Side-chain edits in a minibinder directed at cystatin-B

The first valine of a conserved Gln-Val-Val-Ala-Gly motif lay at the end of a strand in the site examined on cystatin-B, an inhibitor of cysteine proteases. The site also took in the adjoining hairpin loop, the N-terminal segment and a stretch containing leucine, proline and histidine.

Target sequence: MMCGAPSAAQPATAETQNMADQVRSQLEEKENKKFPVFEAVSFRSQVVAGTNYFIKVHVGDEEFVHLRVFQSLPHENKPLTLSNYQTNKAKHDELSYF

Starting binder, 73 residues: SSEPRYTIEEMKEEMKKYGGLSEKQVNATLEYLKKNVKLQGGLSEEEEDELFQSDFRTVLPYFKRQKAKREAQ

Structure prediction before any mutation:
Amino acid sequence: MMCGAPSAAQPATAETQNMADQVRSQLEEKENKKFPVFEAVSFRSQVVAGTNYFIKVHVGDEEFVHLRVFQSLPHENKPLTLSNYQTNKAKHDELSYF
Amino acid sequence: SSEPRYTIEEMKEEMKKYGGLSEKQVNATLEYLKKNVKLQGGLSEEEEDELFQSDFRTVLPYFKRQKAKREAQ
Repeated sequence: MMCGAPSAAQPATAETQNMADQVRSQLEEKENKKFPVFEAVSFRSQVVAGTNYFIKVHVGDEEFVHLRVFQSLPHENKPLTLSNYQTNKAKHDELSYF
Repeated sequence: SSEPRYTIEEMKEEMKKYGGLSEKQVNATLEYLKKNVKLQGGLSEEEEDELFQSDFRTVLPYFKRQKAKREAQ
């Protein structure tokens, strides 16, 4: 899949938190675990045929996860998808492509 | 490496030609790309324009693949 250059990391916004909230249950199902703390911290974005968002989320204590959330093109009217993720991340781990 | 540049009108034509999108869908897609550019923050007007062009060049092949799939059926 052709990919645009990813953005620099930026502080999370309300929209970032909304995206995290929309895929939270997908992560909980895949991890067989609840995340009562799920605060988006930062993100990067990358245009593909749609947009990949790479979101750093604080899940309590010193633990973070990185999510890859896909938002399709608007004419497709598809829900957000958790397409990949990384667990056991630290606060200052860089958001990378994955 | 020189990459093609598109005017807004050319982008609309390409999306209609390859994507089969209506005028309304074309405008929604352009607005979507503009929103993605604005999310970067801290870019000059020239940098925003270049990113907009880059993003369009990224999505256009998707529309071309969709057309090819339809014509192969």

All complexes were computer models, and every binding outcome was a prediction drawn from them rather than a measurement. Each round edited the binder and compared the result with the incumbent, the best design up to that point. The first incumbent was the starting binder, which could not be placed reliably on the target.

Round 1. T58Y, in helix 3, reduced predicted binding. Neither the threonine nor the tyrosine version docked convincingly, so no contact could account for the cost of the larger ring. Thr58 was retained.

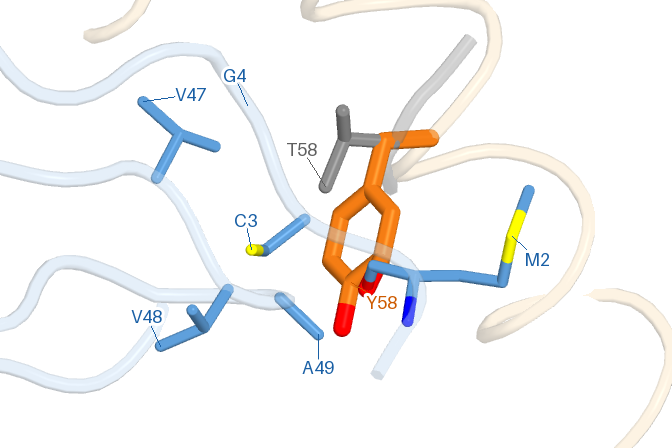
The T58Y edit near target Met2, Cys3, Val47 and Val48, with the old side chain in gray, the new one in orange and target residues in blue. In every panel, a dashed line is a polar contact in that particular model; some don't hold up in repeat predictions, and the text doesn't count them.

Round 2. Y32V, in helix 2, left predicted binding essentially unchanged. The binder's position remained uncertain with the small branched side chain, as it had been with the aromatic one, and the edit was dropped.

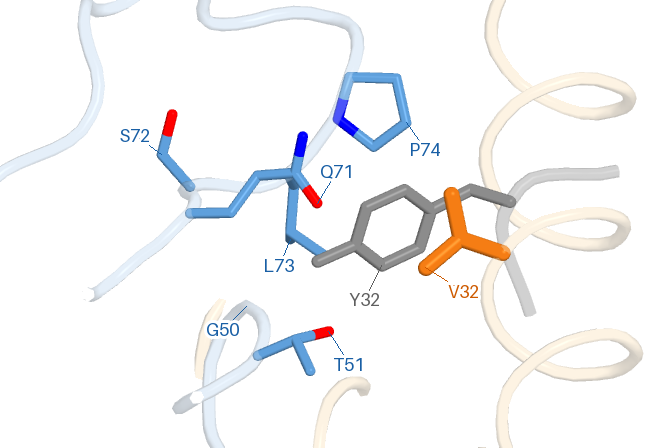
The Y32V edit with target Gly50, Thr51, Leu73 and Pro74.

Round 3. D55F, in helix 3, scored about level with the incumbent. Where the aspartate version had no dependable placement, Phe55 rested against target Val47. This nonpolar pairing was chemically reasonable but brought no predicted advantage, and Asp55 stayed.

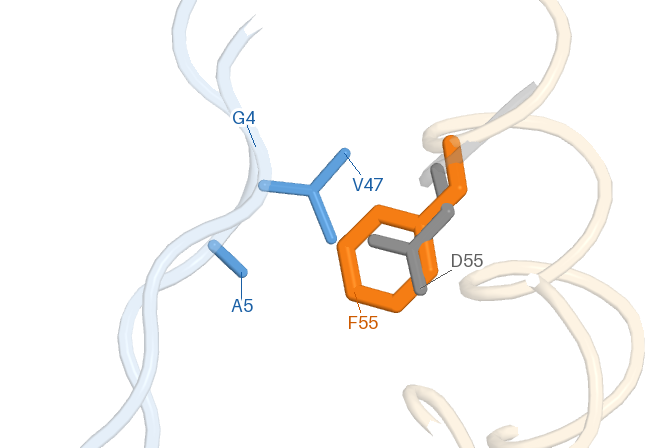
The D55F edit with target Gly4, Ala5 and Val47.

Round 4. L39W/F63N was inferior by the score. It enlarged a side chain in helix 2 and exchanged a ring in helix 3 for a polar amide. With no reliable complex before or after, the loss could not be traced to either edit, and both were discarded.

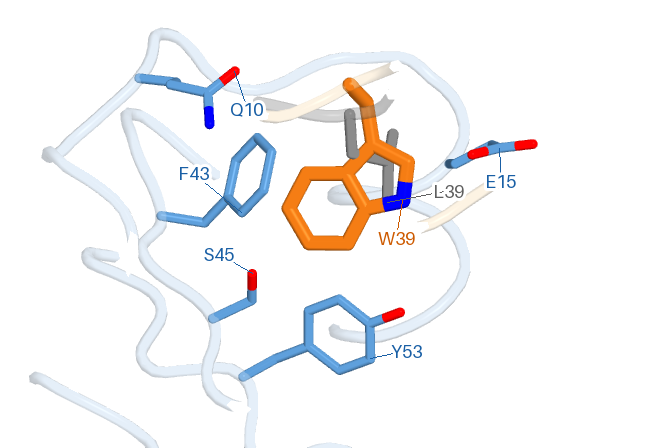
The L39W edit with target Gln10, Phe43, Ser45 and Tyr53.

Round 5. N36S/T58M, in helices 2 and 3 respectively, was expected to reduce affinity. Docking again stayed unresolved and offered no explanation. This was the second unfavorable variant with a larger residue at position 58, although the shortened side chain at 36 could equally have been responsible. The starting binder remained the incumbent.

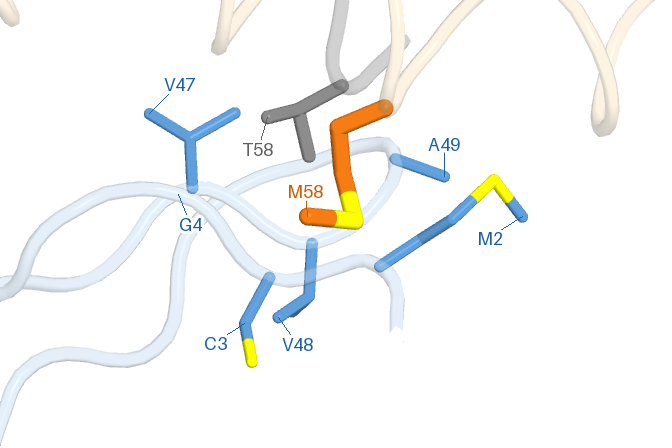
The T58M edit with target Met2, Cys3, Val47 and Val48.

Round 6. Y32W/Q40H improved predicted binding and became the incumbent. The binder now had a defined position. Trp32, in helix 2, lay against target Val47, Gly50, Leu73 and Pro74 and hydrogen-bonded to Thr51, an arrangement suited to an indole, which combines a broad nonpolar face with a donor NH. His40, in the loop after that helix, contacted target Ala5, Pro6 and Ser7 and hydrogen-bonded to the Ala5 backbone. Either edit, or both, could have produced the gain.

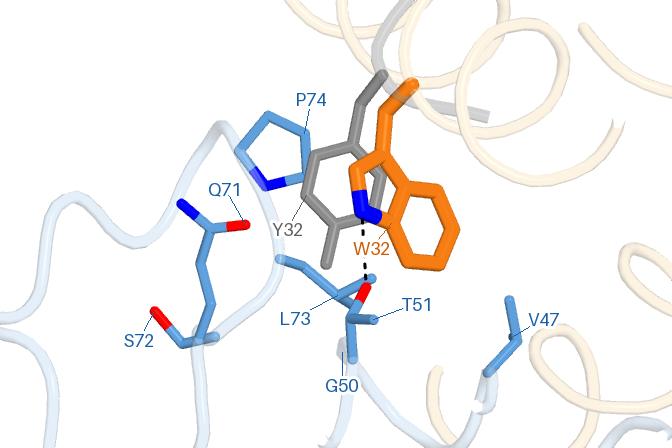
The Y32W edit with target Val47, Gly50, Thr51, Leu73 and Pro74.

Round 7. N36Q, in helix 2, was superior by the score and was carried forward. Asn36 had touched target Val47; Gln36 kept that contact and added a hydrogen bond to target Tyr53. The extra methylene probably brought the amide within reach of polar groups on the target's strands.

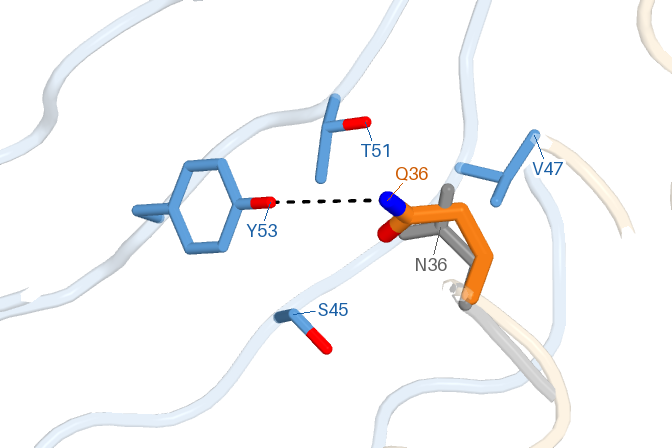
The N36Q edit with target Ser45, Val47, Thr51 and Tyr53.

Round 8. With L21F/F63L, predicted binding fell sharply. In the incumbent, Leu21 of the loop before helix 2 met target His75, while Phe63 of helix 3 covered Leu73 and His75. The variant could no longer be placed reliably. Altering both partners of His75 may have spoiled the fit around it, and the pair was rejected.

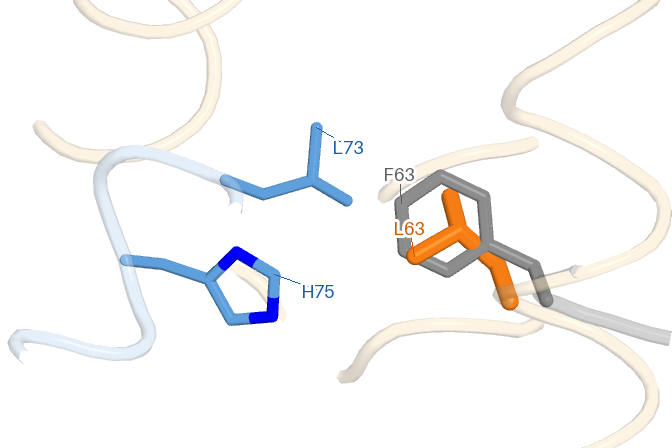
The F63L edit with target Leu73 and His75.

Round 9. Y62H, in helix 3, made no appreciable difference to predicted binding. Like the tyrosine, His62 contacted target Ala49 and Leu73 and hydrogen-bonded to Glu76, although further contact with Glu76 and the bond from binder Gln36 to target Tyr53 were lost. A smaller polar ring apparently served much the same function. Tyr62 was kept.

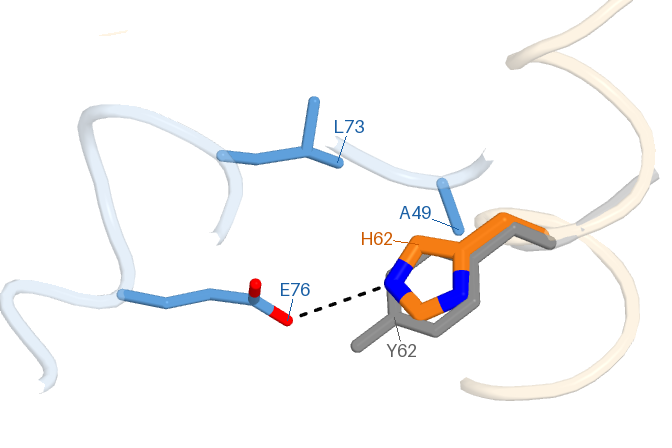
The Y62H edit with target Ala49, Leu73 and Glu76.

Round 10. A28L/F63L lowered predicted affinity and was not adopted. Position 28, in helix 2, only grazed target Pro74, whether as alanine or leucine. Leu63 made marginal contact with Leu73 and His75, which the phenylalanine had covered. Binder Val59 came to lie against target Leu73, but apparently did not compensate.

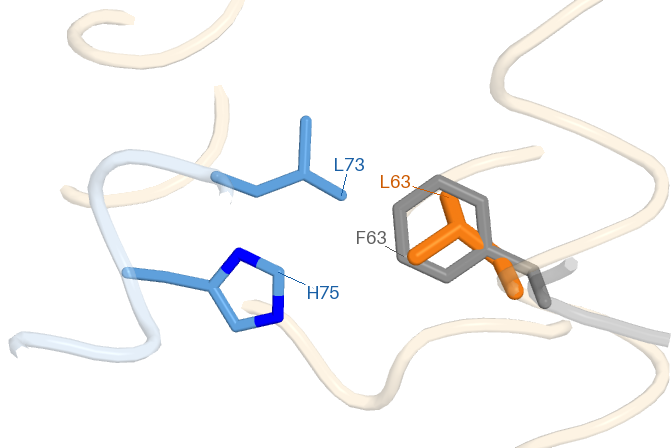
The F63L edit, made here alongside A28L, with target Leu73 and His75.

Round 11. After K35I, in helix 2, predicted binding was practically unchanged. Lys35 had formed a salt bridge with target Glu15, whereas Ile35 had no persistent partner on the target. The ion pair therefore seemed to contribute little, as is common where water competes for the charges. The incumbent stood.

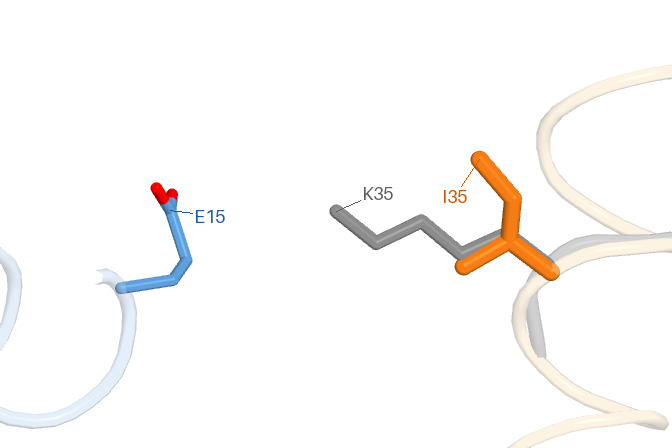
The K35I edit with target Glu15.

Round 12. F63L alone was inferior by the score, and Phe63 was retained. As in round 10, contact with target Leu73 and His75 became tenuous while binder Val59 met Leu73. Leucine is also hydrophobic, so the reach and flat face of the ring were probably what mattered. This edit could explain the loss in round 10, while the steeper fall in round 8 suggested an additional cost from L21F in that combination.

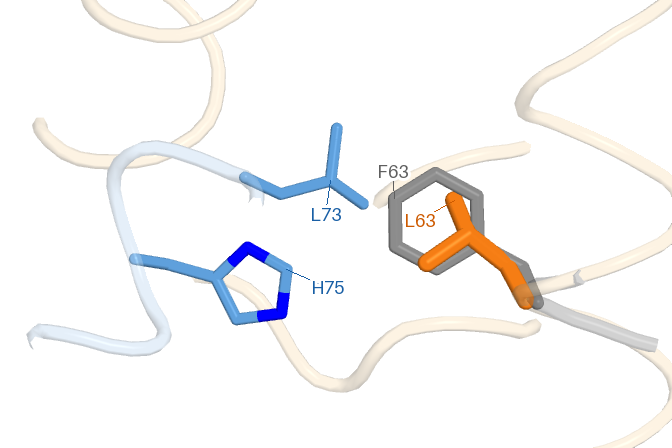
The single F63L edit with target Leu73 and His75.

Round 13. H40M reduced predicted binding and was set aside. Met40 still touched target Pro6 and Ser7 but lost both the contact with Ala5 and the hydrogen bond to its backbone. The Gln36 bond to target Tyr53 also disappeared. Nonpolar contact alone seemed a poor substitute for a ring able to hydrogen-bond to the target's main chain.

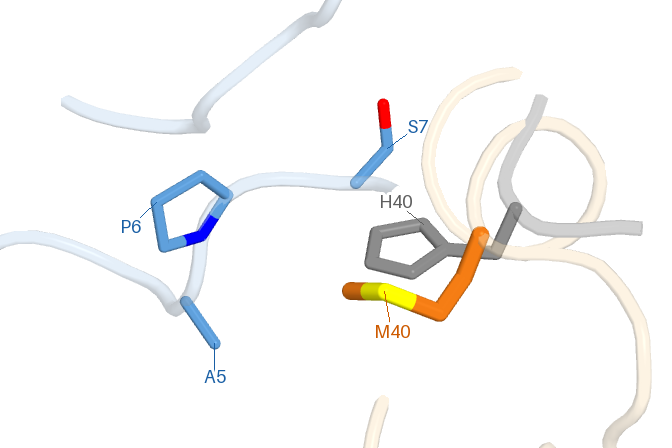
The H40M edit with target Ala5, Pro6 and Ser7.

Round 14. W32Q/H40S was expected to reduce affinity severely. It removed the indole that spanned target Val47, Gly50, Leu73 and Pro74 together with the imidazole that held Ala5 to Ser7, and the complex lost its defined arrangement. The smaller polar residues presumably could not cover these surfaces, though their separate effects were unresolved. Both rings stayed in the incumbent.

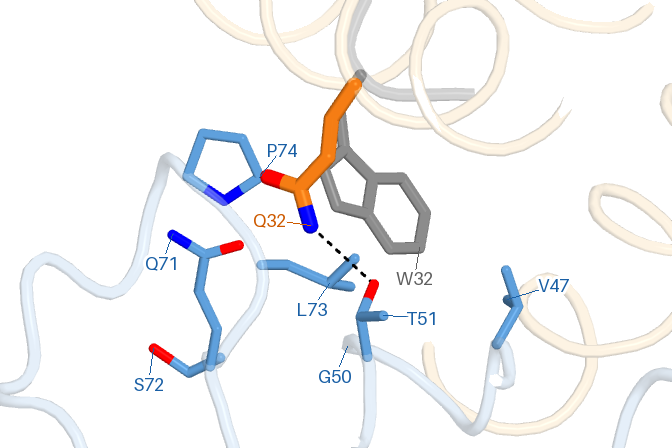
The W32Q edit with target Val47, Gly50, Thr51, Leu73 and Pro74.

Round 15. G41K, in the loop after helix 2, enhanced predicted affinity and gave a new incumbent. Gly41 had made no lasting target contact, and Lys41 merely brushed target Gln10, so the contacts did not explain the gain. The Gln36 bond to target Tyr53 was lost here too, which suggested that this particular bond was dispensable.

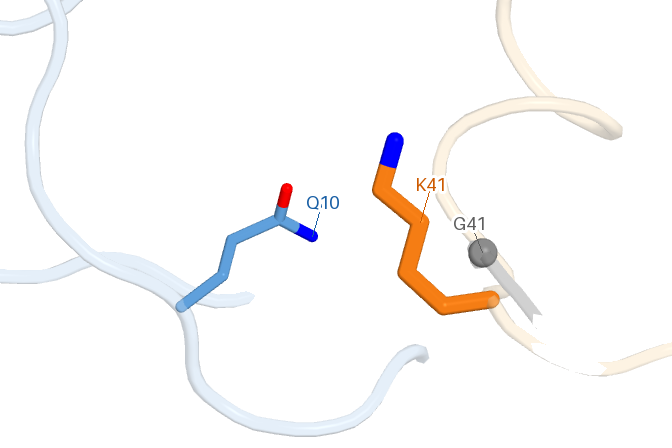
The G41K edit with target Gln10.

Round 16. L39F/E71D was superior by the score and was adopted. Phe39, at the end of helix 2, preserved the leucine's backbone hydrogen bond to target Gln10 and its contact with Phe43, and extended onto Ser45 and Tyr53. Position 71, in helix 3, had no stable target contact with either acid. A ring spreading over this partly aromatic surface was the likelier source of the gain, but the edits were not tested separately.

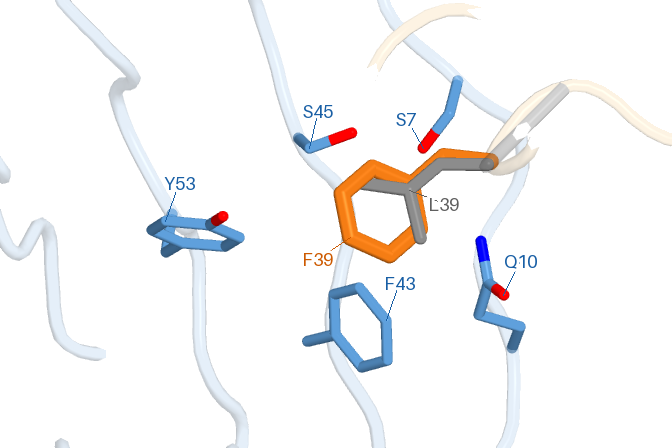
The L39F edit with target Gln10, Phe43, Ser45 and Tyr53.

The best design overall was that of round 16, carrying Y32W/N36Q/L39F/Q40H/G41K/E71D. Its predicted binding was far better than that of the starting binder, and its interface was modeled with confidence.

Final binder: SSEPRYTIEEMKEEMKKYGGLSEKQVNATLEWLKKQVKFHKGLSEEEEDELFQSDFRTVLPYFKRQKAKRDAQ

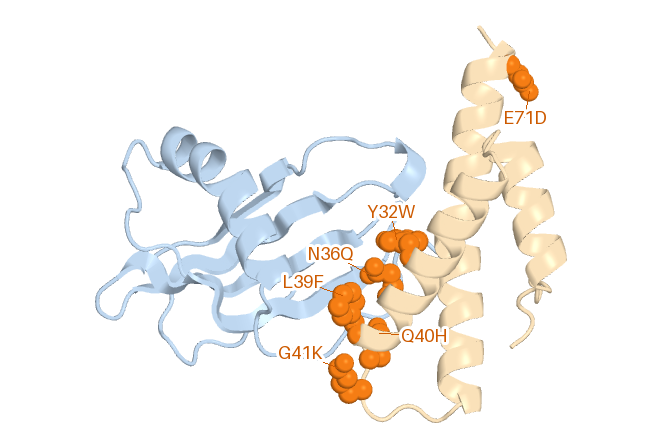
The whole final complex, with the target in pale blue, the binder in pale orange and side chains that differ from the start as orange spheres.

Taken together, the predictions favored rings on the binder at several separate patches: Trp32 across target Val47, Gly50, Leu73 and Pro74; Phe39 over Phe43, Ser45 and Tyr53; and Phe63 against Leu73 and His75. They also favored polar groups with suitable reach, namely His40 at the target's Ala5 backbone and Gln36, which in the final model touched Val47 and hydrogen-bonded to Thr51. Lys41 was preferred to glycine for reasons that remained unclear.

Binder Leu21 and Gln25 flanked target His75, Asp55 touched Val47, and Thr58 fitted against Met2, Cys3, Val47 and Val48. Position 62 accepted either tyrosine or histidine as a partner for target Glu76, and the salt bridge from Lys35 appeared optional. The models argued against leucine at 63, especially with phenylalanine at 21, against methionine at 40, and against replacing the rings at 32 and 40 together with smaller polar residues. More tentatively, since it was tried only before the binder had a reliable placement, they also disfavored added bulk at 58.